# Substitutions in a nanobody designed against a thioredoxin-like fold protein

The target was a thioredoxin-like fold domain-containing protein from the Terrabacteria group.

Target sequence: MSKIRVEAFVSIPPCSGGVAVKRLLKEIEAEYGDKVEIVYHTGPDDPAWEQYAITNAPGMVIGDLVKIVGLAPSKESLVGALREAGLE

Starting nanobody, numbered sequentially along the chain: QVQLQESGGGLVQAGGSLRLSCAASAALSRLLSVGWYRQAPGKERAAAAAADIDGFTLAADSVKGRFTISRDNAKNTVYLQMNSLKPEDTAVYYCAAYDKAYPHILYWGQGTQVTVSS

The two are predicted to dock like this:
């Protein structure tokens, strides 16, 4: 079973939105740990920012399908995006 | 408004260790997060490491396992412990933080030079 990849984009240091994204992803990891892989991208020298066209922190890319930029989504919205990417 | 002052930079041989300090003008419990950037000669400023108010840490791949963030709440100071230093770590190191009271404003220190000789 392949894990759904979540790319998280946070500044160093994290702003309030970045802390909110981190807290949300910790909840997701606790509930769906075997089914998701969370990768954190920081700083402007990480090529993933340009690769995924993330213009400002915070950002998230879920399963290469859903992109969220500039805010932490609700847990409901994030779970919805994960289900679109194959989470049961 | 939070003021940040770095110290602890200097010259160190490759393989050595150095601890940078970032003294804050406010209690550390007021800081949402604290981080370190570095700028090597001729290079753009790059993120090195950070810790948030929950103790969650982030680090660039180039420093993972070598740099550790800690704090001393009594002194309102955040530390960057740098181990196994390489010449490539030579840079000006900047402390930066978000204050919970003004969460959209990023406060910067003045920078401290770290030079790693081979």
């Amino acid at each position: 079973m392949s894990k759904i990849r979540v790319e998280a984009f946070v500044s160093i240091p994290p702003c309030s939105g970045g802390v909110a994204v981190k807290r949300l992803l910790k909840e997701i990891e606790a509930e769906y740990g075997d089914k998701v892989e969370i990768v954190y991208h920081t700083g402007p020298d990480d090529p993933a920012w340009e690769q995924y066209a993330i213009t400002n922190a915070p950002g998230m890319v879920i399963g290469d399908l859903v992109k969220i930029v500039g805010l932490a989504p609700s847990k409901e919205s994030l779970v919805g995006a994960l289900r679109e990417a194959g989470l049961e | 408004q939070v003021q940040l002052q770095e110290s602890g930079g200097g010259l160190v041989q490759a393989g050595g260790s150095l601890r940078l300090s970032c003294a804050a003008s406010a209690a550390l419990s007021r800081l949402l997060s604290v981080g370190w950037y570095r700028q090597a000669p001729g290079k753009e400023r790059a993120a090195a490491a950070a810790a948030d108010i929950d103790g969650f840490t982030l680090a660039a791949d180039s420093v993972k396992g070598r740099f550790t963030i800690s704090r001393d709440n009594a002194k309102n100071t955040v530390y960057l412990q740098m181990n196994s230093l390489k010449p490539e770590d030579t840079a000006v190191y900047y402390c930066a933080a978000y204050d919970k009271a003004y969460p959209h404003i990023l406060y910067w220190g003045q920078g401290t030079q770290v030079t790693v000789s081979s």

Every structure and outcome below was computed by structure prediction, and none was measured in a laboratory.

Step 1. The starting binder served as the template for Arg30→Asp/Phe56→Trp. Arg30 in CDR1 had no consistent target contact, while Phe56 in CDR2 lay against target Lys22, Lys26 and Tyr40. The pair improved predicted affinity and became the template. Trp56 kept target Lys22 and Tyr40 and exchanged Lys26 for Val10, while Asp30 had no regular partner. The larger ring probably helped by reaching a hydrophobic strand residue, but neither substitution was tested alone.

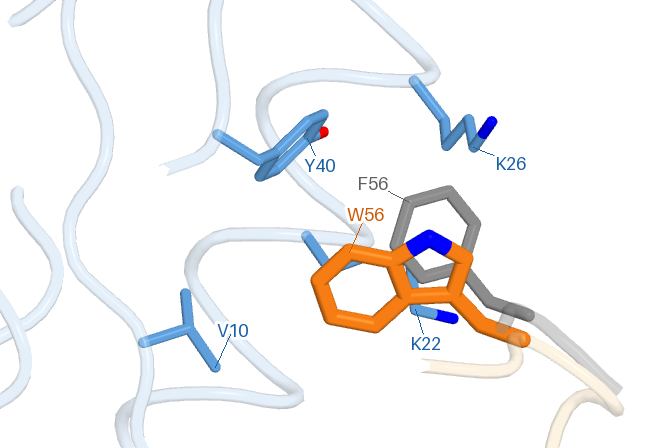
Phe56→Trp, with the old side chain in gray, the new one in orange, and target Val10, Lys22, Lys26 and Tyr40 in blue. The close-ups each come from a single predicted structure, whose polar contacts are dashed; the text counts only contacts that most of the models share.

Step 2. Leu32→Ile/Asp52→Glu altered a CDR1 leucine resting on target Ser16 and a CDR2 aspartate salt-bridged to target Lys22. Against the template, the computed outcome was strongly negative for binding. Ile32 added target Cys15, but Glu52 only grazed Val19. Binder Asp54 also lost its bridge to Lys22, and Trp56 left target Val10 and Tyr40, suggesting that the longer acid may have displaced CDR2.

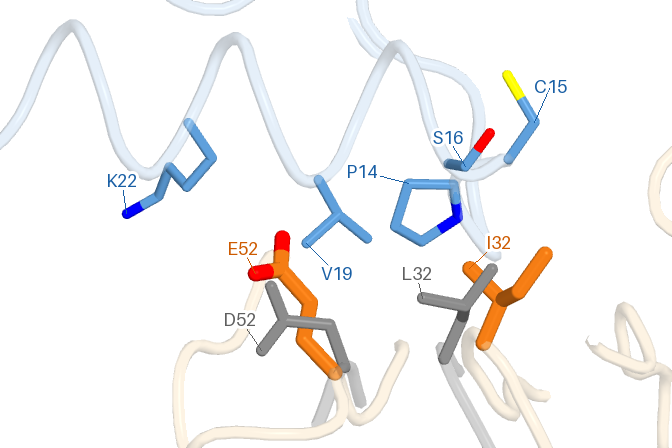
Leu32→Ile/Asp52→Glu with target Cys15, Ser16, Val19 and Lys22.

Step 3. Ala50→Gln/Leu58→Phe changed two CDR2 residues: Ala50 touched target Pro13, and Leu58 touched target Ile12, Pro14 and Thr42. Swapping in the pair gave a much weaker predicted binder. The variant could not be placed reliably on the target, so no new contacts could be assigned. Both side chains grew, and they may have crowded the target's Ile12–Pro14 loop.

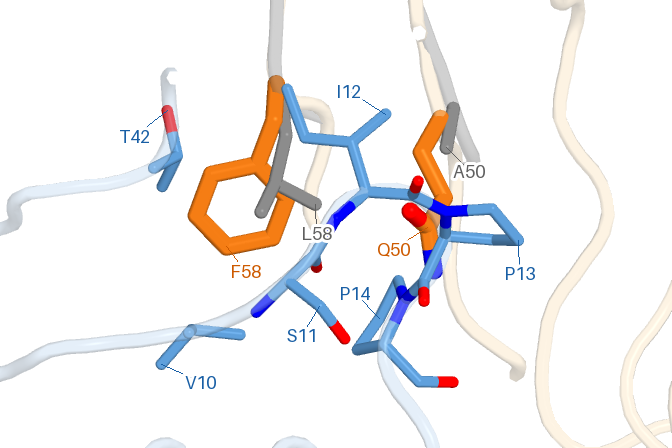
Ala50→Gln/Leu58→Phe superimposed on the template's pose, with target Ile12, Pro13, Pro14 and Thr42.

Step 4. Leu58→Val shortened the side chain facing target Ile12, Pro14 and Thr42. The variant was predicted to bind about as well as before, and the template was retained. Val58 kept Ile12 and Thr42, while binder Trp56 took up the contact with Pro14, which may have offset the lost reach.

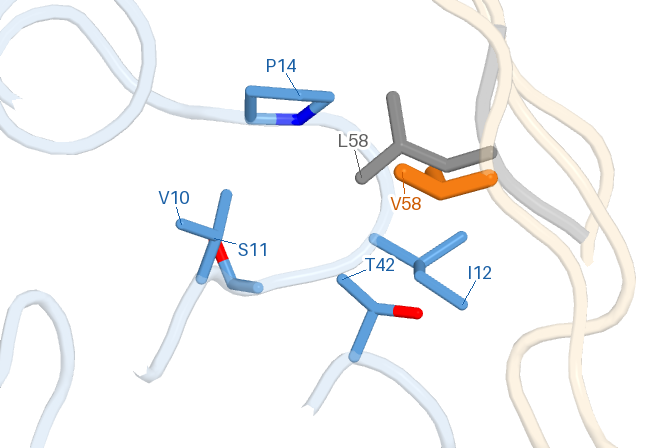
Leu58→Val beside target Ile12, Pro14 and Thr42.

Step 5. Ser33→Tyr/Tyr98→Glu replaced a CDR1 serine hydrogen-bonded to the backbone of target Pro14 and a CDR3 tyrosine covering target Pro13, Pro14 and Cys15. With these substitutions, modelled binding weakened sharply. No dependable complex emerged. A ring may have been too bulky at position 33, and a carboxylate would be a poor partner for prolines, but the two effects were not separated.

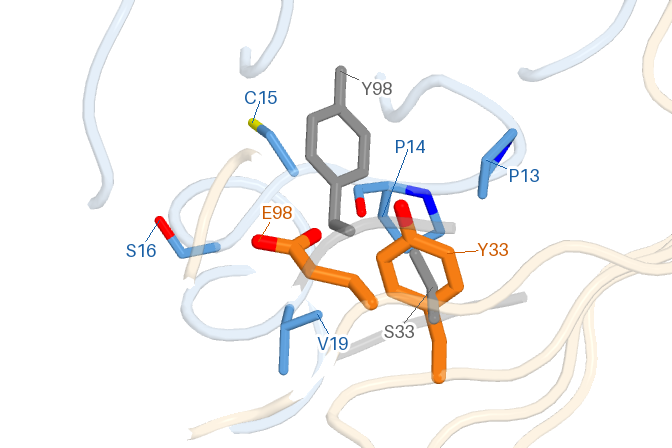
Ser33→Tyr/Tyr98→Glu with target Pro13, Pro14 and Cys15.

Step 6. In Asp52→Glu/Leu106→Ile, the original aspartate paired with target Lys22, and the CDR3 leucine only brushed target Pro13. The variant lost much of its predicted affinity. Its position on the target was uncertain. Because step 2 also contained Glu52, that substitution was the likelier cause, although it had not been isolated.

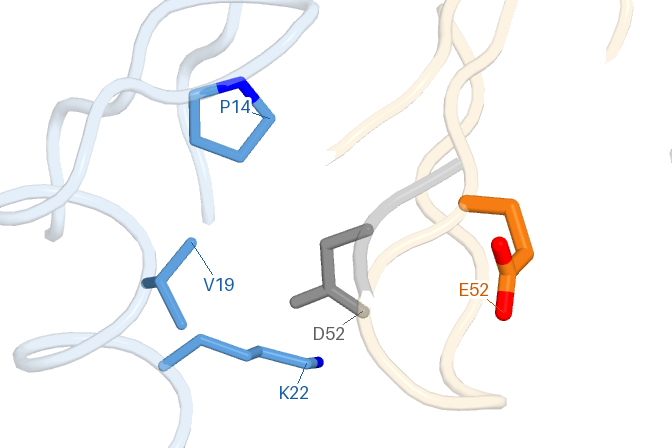
Asp52→Glu near target Pro14, Val19 and Lys22.

Step 7. Gly35→Ser added a side chain to a CDR1 position in marginal contact with target Pro13. The substitution weakened predicted affinity. Ser35 pressed against Pro13, but framework Tyr37 lost its hydrogen bond to the backbone of target Ile12. Even this small addition may have nudged the target loop away, trading a directional bond for a little packing.

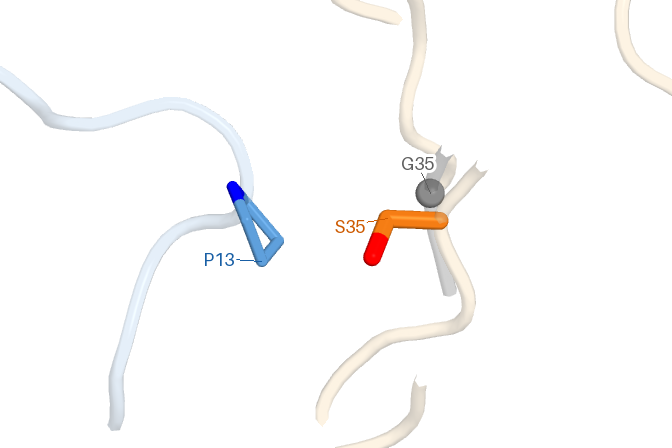
Gly35→Ser beside target Pro13.

Step 8. Ser33→Gly/Trp56→Tyr changed the serine bonded to target Pro14 and the ring spanning target Val10, Lys22 and Tyr40. The computed effect on binding, relative to the template, was strongly negative. No reliable pose was available to explain it. Glycine may have loosened CDR1, or the smaller ring with its polar hydroxyl may have suited the site less well than tryptophan.

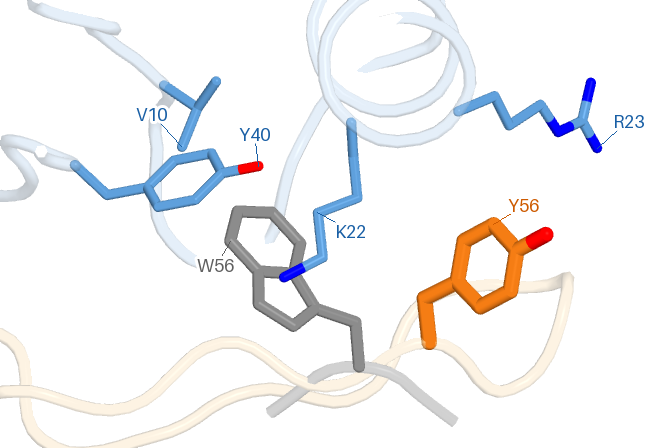
Trp56→Tyr with target Val10, Lys22, Arg23 and Tyr40.

Step 9. Asp54→Glu/Pro103→Val involved a CDR2 aspartate bridging target Lys22 and Arg23 and a CDR3 proline lightly touching target Ser16. Introducing both left a far weaker binder in the prediction. The interface could not be modelled with confidence. The charge was unchanged, so the acid's extra length or the loss of proline's rigidity could have been responsible.

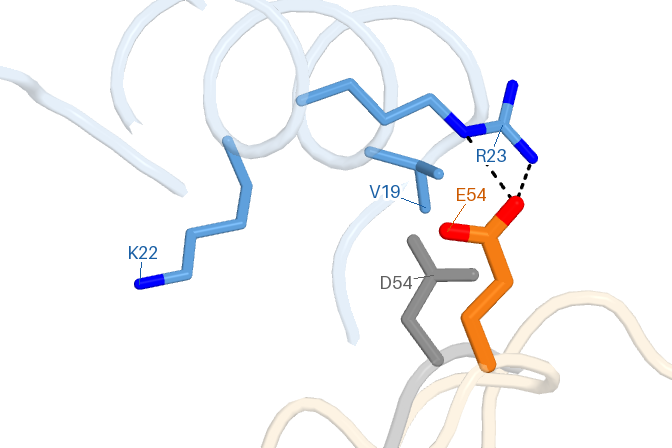
Asp54→Glu near target Val19, Lys22 and Arg23.

Step 10. Ser33→Ala removed the hydroxyl from the residue that touched target Pro14 and hydrogen-bonded to its backbone. The binder was expected to bind about as well as before, and the template kept serine. Ala33 lost the bond but still rested on Pro14. A small side chain fitting against the proline therefore seemed to matter more than the hydrogen bond.

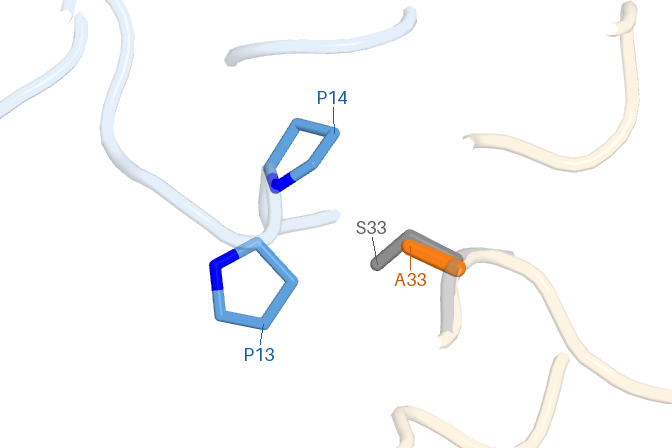
Ser33→Ala beside target Pro13 and Pro14.

Step 11. Leu58→Phe, now alone, put a ring where leucine had met target Ile12, Pro14 and Thr42. With this substitution, predicted binding weakened. Phe58 kept Ile12 and Thr42, as valine had, but its neighbours shifted: binder Trp56 exchanged target Val10 for Ile12, and binder Asp54 lost its bridge to target Lys22. The bulk of the ring probably disturbed the seating of CDR2.

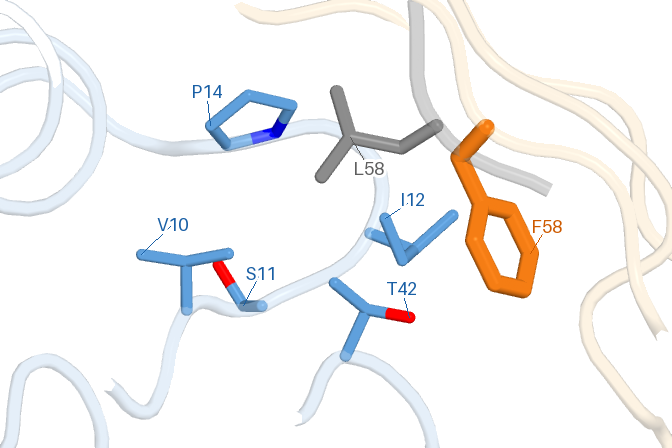
Leu58→Phe with target Val10, Ile12, Pro14 and Thr42.

Step 12. Asp52→Thr/Ala59→Val replaced an acidic partner of target Lys22 and a CDR2 alanine that skimmed target Ile12 and Thr42. The variant roughly kept its predicted affinity and was not adopted. Thr52 packed against target Pro14 and Val19, and Val59 remained peripheral. Neither position 52 nor binder Asp54 now bridged to Lys22, suggesting that compact packing could stand in for those ion pairs.

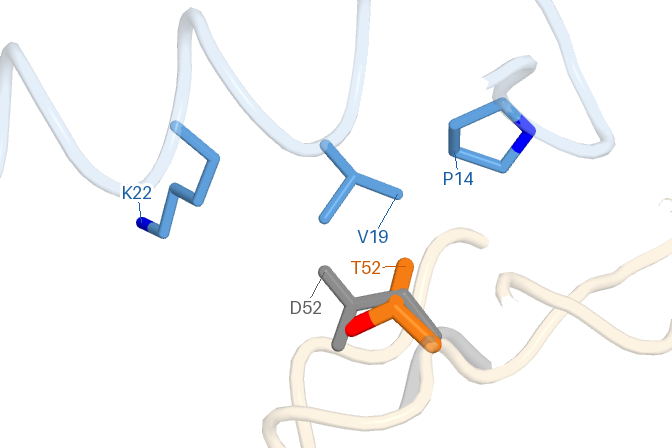
Asp52→Thr near target Pro14, Val19 and Lys22.

Step 13. Ala50→Gly removed a CDR2 methyl group that lay against target Pro13. The substitution improved predicted affinity, and the variant became the template. Gly50 only grazed target Ile12, while binder Leu32 regained a contact with target Val19 that had been lost in step 1. The extra room may have let the two surfaces settle together more closely.

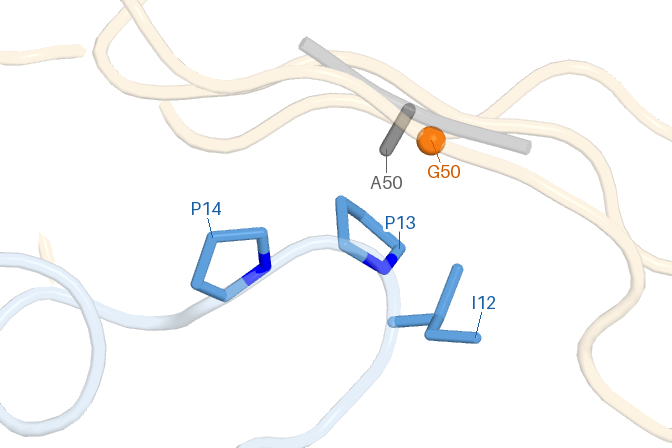
Ala50→Gly beside target Ile12, Pro13 and Pro14.

Step 14. Ile53→Tyr/His104→Leu changed two rim residues, which had faint contacts with target Arg23 and Ser16, respectively. Compared with the template, the computed result was strongly negative for binding. Tyr53 reached target Val19 and hydrogen-bonded to Arg23, but binder Asp54 lost its salt bridge to that arginine, and Leu104 made no lasting contact. The tyrosine may have competed for Arg23, although a cost from Leu104 could not be excluded.

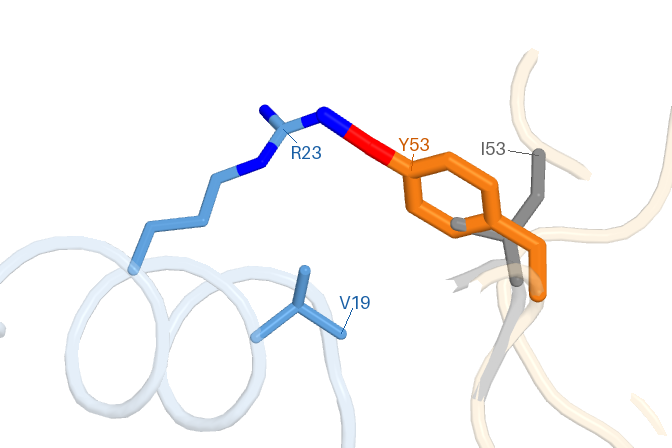
Ile53→Tyr with target Val19 and Arg23.

Step 15. Asp52→Glu, on its own, lengthened the side chain paired with target Lys22 by one methylene. The swap produced a much weaker predicted binder. No trustworthy pose was found. This substitution alone could thus have accounted for steps 2 and 6. Since threonine had been tolerated, length appeared to matter more than charge here.

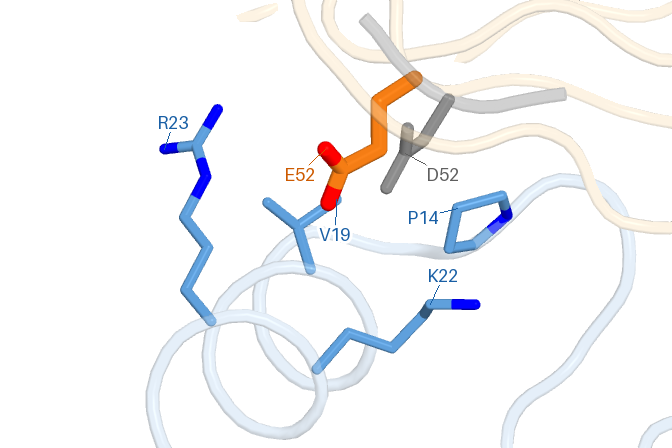
Asp52→Glu with target Pro14, Val19, Lys22 and Arg23.

Step 16. Leu32→Asp/Asp52→Leu replaced the leucine on target Ser16 and Val19 and the aspartate bridged to target Lys22. The resulting nanobody was predicted to bind far worse. Asp32 kept only Val19, Leu52 lay against target Pro14, Val19 and Lys22, and both bridges to Lys22 disappeared. Step 12 had tolerated that loss, so a charge beside hydrophobic Val19 or excess bulk at position 52 seemed likelier causes.

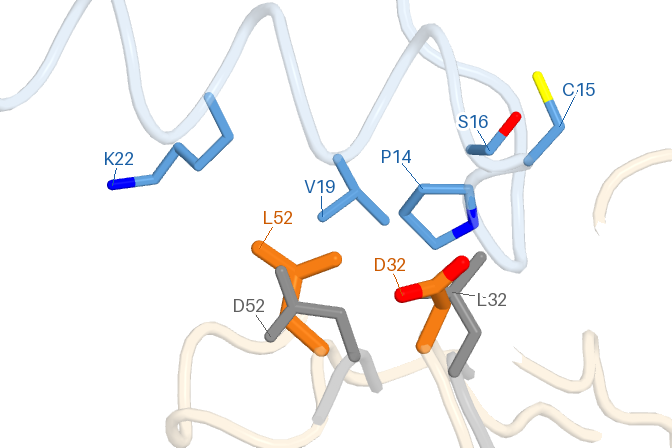
Leu32→Asp/Asp52→Leu near target Pro14, Ser16, Val19 and Lys22.

Step 17. Tyr98→Met/Pro103→Phe altered the CDR3 ring over target Pro13, Pro14 and Cys15 and the proline at the edge of target Ser16. With the pair, modelled binding weakened. Met98 retained only Cys15, Phe103 settled on Ser16, and binder Asp52 and Asp54 lost their bridges to target Lys22. Aromatic rings stack well on proline, so uncovering both target prolines plausibly contributed.

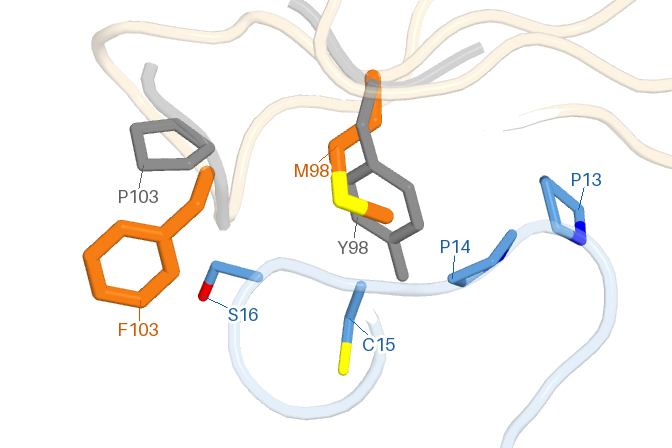
Tyr98→Met/Pro103→Phe with target Pro13, Pro14, Cys15 and Ser16.

Step 18. Leu58→Val/Ala96→Leu changed the leucine on target Ile12, Pro14 and Thr42 and a CDR3 alanine that scarcely reached target Pro13. The variant gained predicted affinity and became the template. Leu96 packed against Pro13, Val58 kept Ile12 and Thr42, and binder Trp56 and Asp52 added target Pro14 and Val19, respectively. Val58 alone had been neutral on an earlier template, which pointed to the new hydrophobic contact of Leu96 without ruling out a joint effect.

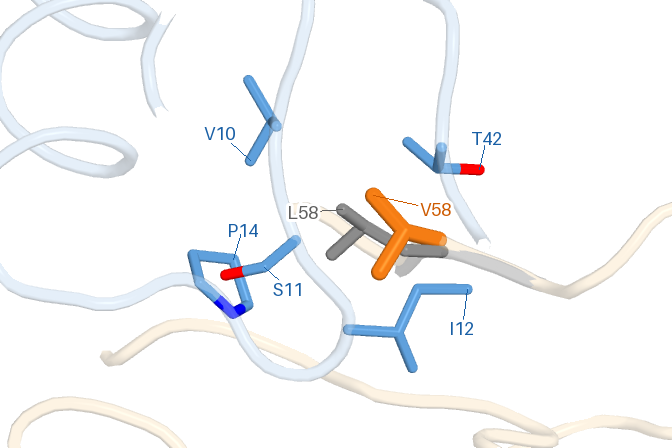
Leu58→Val near target Ile12, Pro14 and Thr42.

Step 19. Trp56→Gln/Tyr98→His replaced the tryptophan on target Val10, Pro14, Lys22 and Tyr40 and the tyrosine on target Pro13, Pro14 and Cys15. The pair greatly weakened predicted affinity, and the template was retained. The complex was too uncertain for contacts to be read. The smaller, more polar side chains probably could not replace the broad surfaces of the original rings.

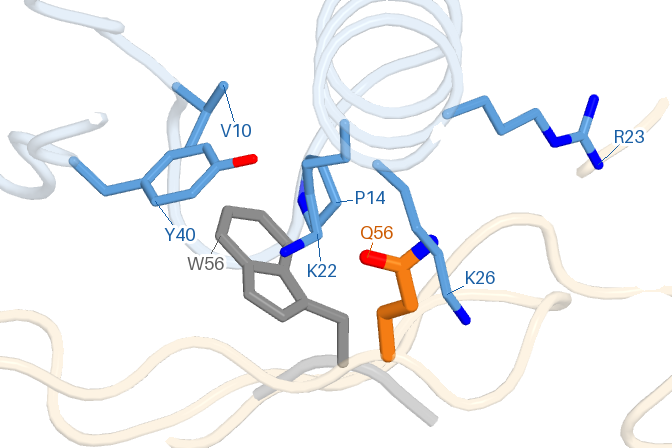
Trp56→Gln with target Val10, Pro14, Lys22 and Tyr40.

The best design overall came from step 18 and carried Arg30→Asp/Ala50→Gly/Phe56→Trp/Leu58→Val/Ala96→Leu. It was predicted to bind far better than the starting nanobody, and its interface was modelled with confidence.

Final sequence: QVQLQESGGGLVQAGGSLRLSCAASAALSDLLSVGWYRQAPGKERAAAAGADIDGWTVAADSVKGRFTISRDNAKNTVYLQMNSLKPEDTAVYYCLAYDKAYPHILYWGQGTQVTVSS

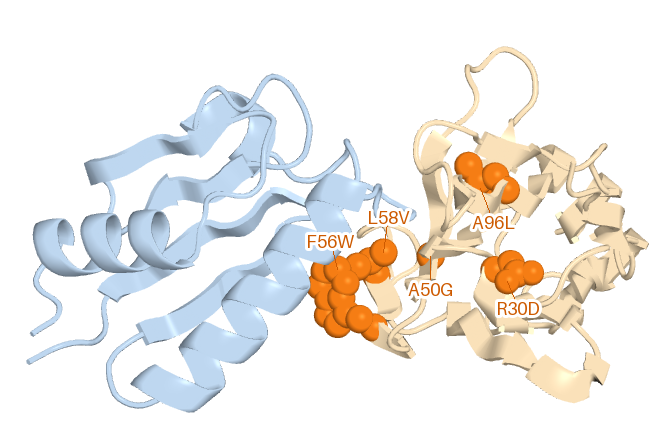
The final complex, with the target in pale blue, the binder in pale orange, and side chains that differ from the start as orange spheres.

The predictions favored a binder that fitted closely around the target's Ile12–Cys15 loop. On the binder, this meant an aromatic Tyr98 over the two prolines, a hydrophobic Leu96 reaching target Pro13, and valine or leucine at position 58 against target Ile12 and Thr42. Room for the loop came from glycines at binder positions 35 and 50 and serine or alanine at 33, while framework Tyr37 hydrogen-bonded to its backbone. Binder Ala59, Asp61 and Ser62 added backbone hydrogen bonds with target Thr42 and Asp45, although their contribution was not isolated.

Along the target helix, the predictions favored a hydrophobic Leu32 beside target Val19, a short aspartate or threonine at binder position 52, and Asp54 paired with target Arg23. The large ring of binder Trp56 spanned the target's helix, loop and strands.

Single substitutions argued against glutamate at 52, phenylalanine at 58 and serine at 35, all of which enlarged a side chain. Less directly, paired substitutions argued against giving up Trp56 or Tyr98, placing an acid at 32, lengthening Asp54, or introducing tyrosine at 33 or 53.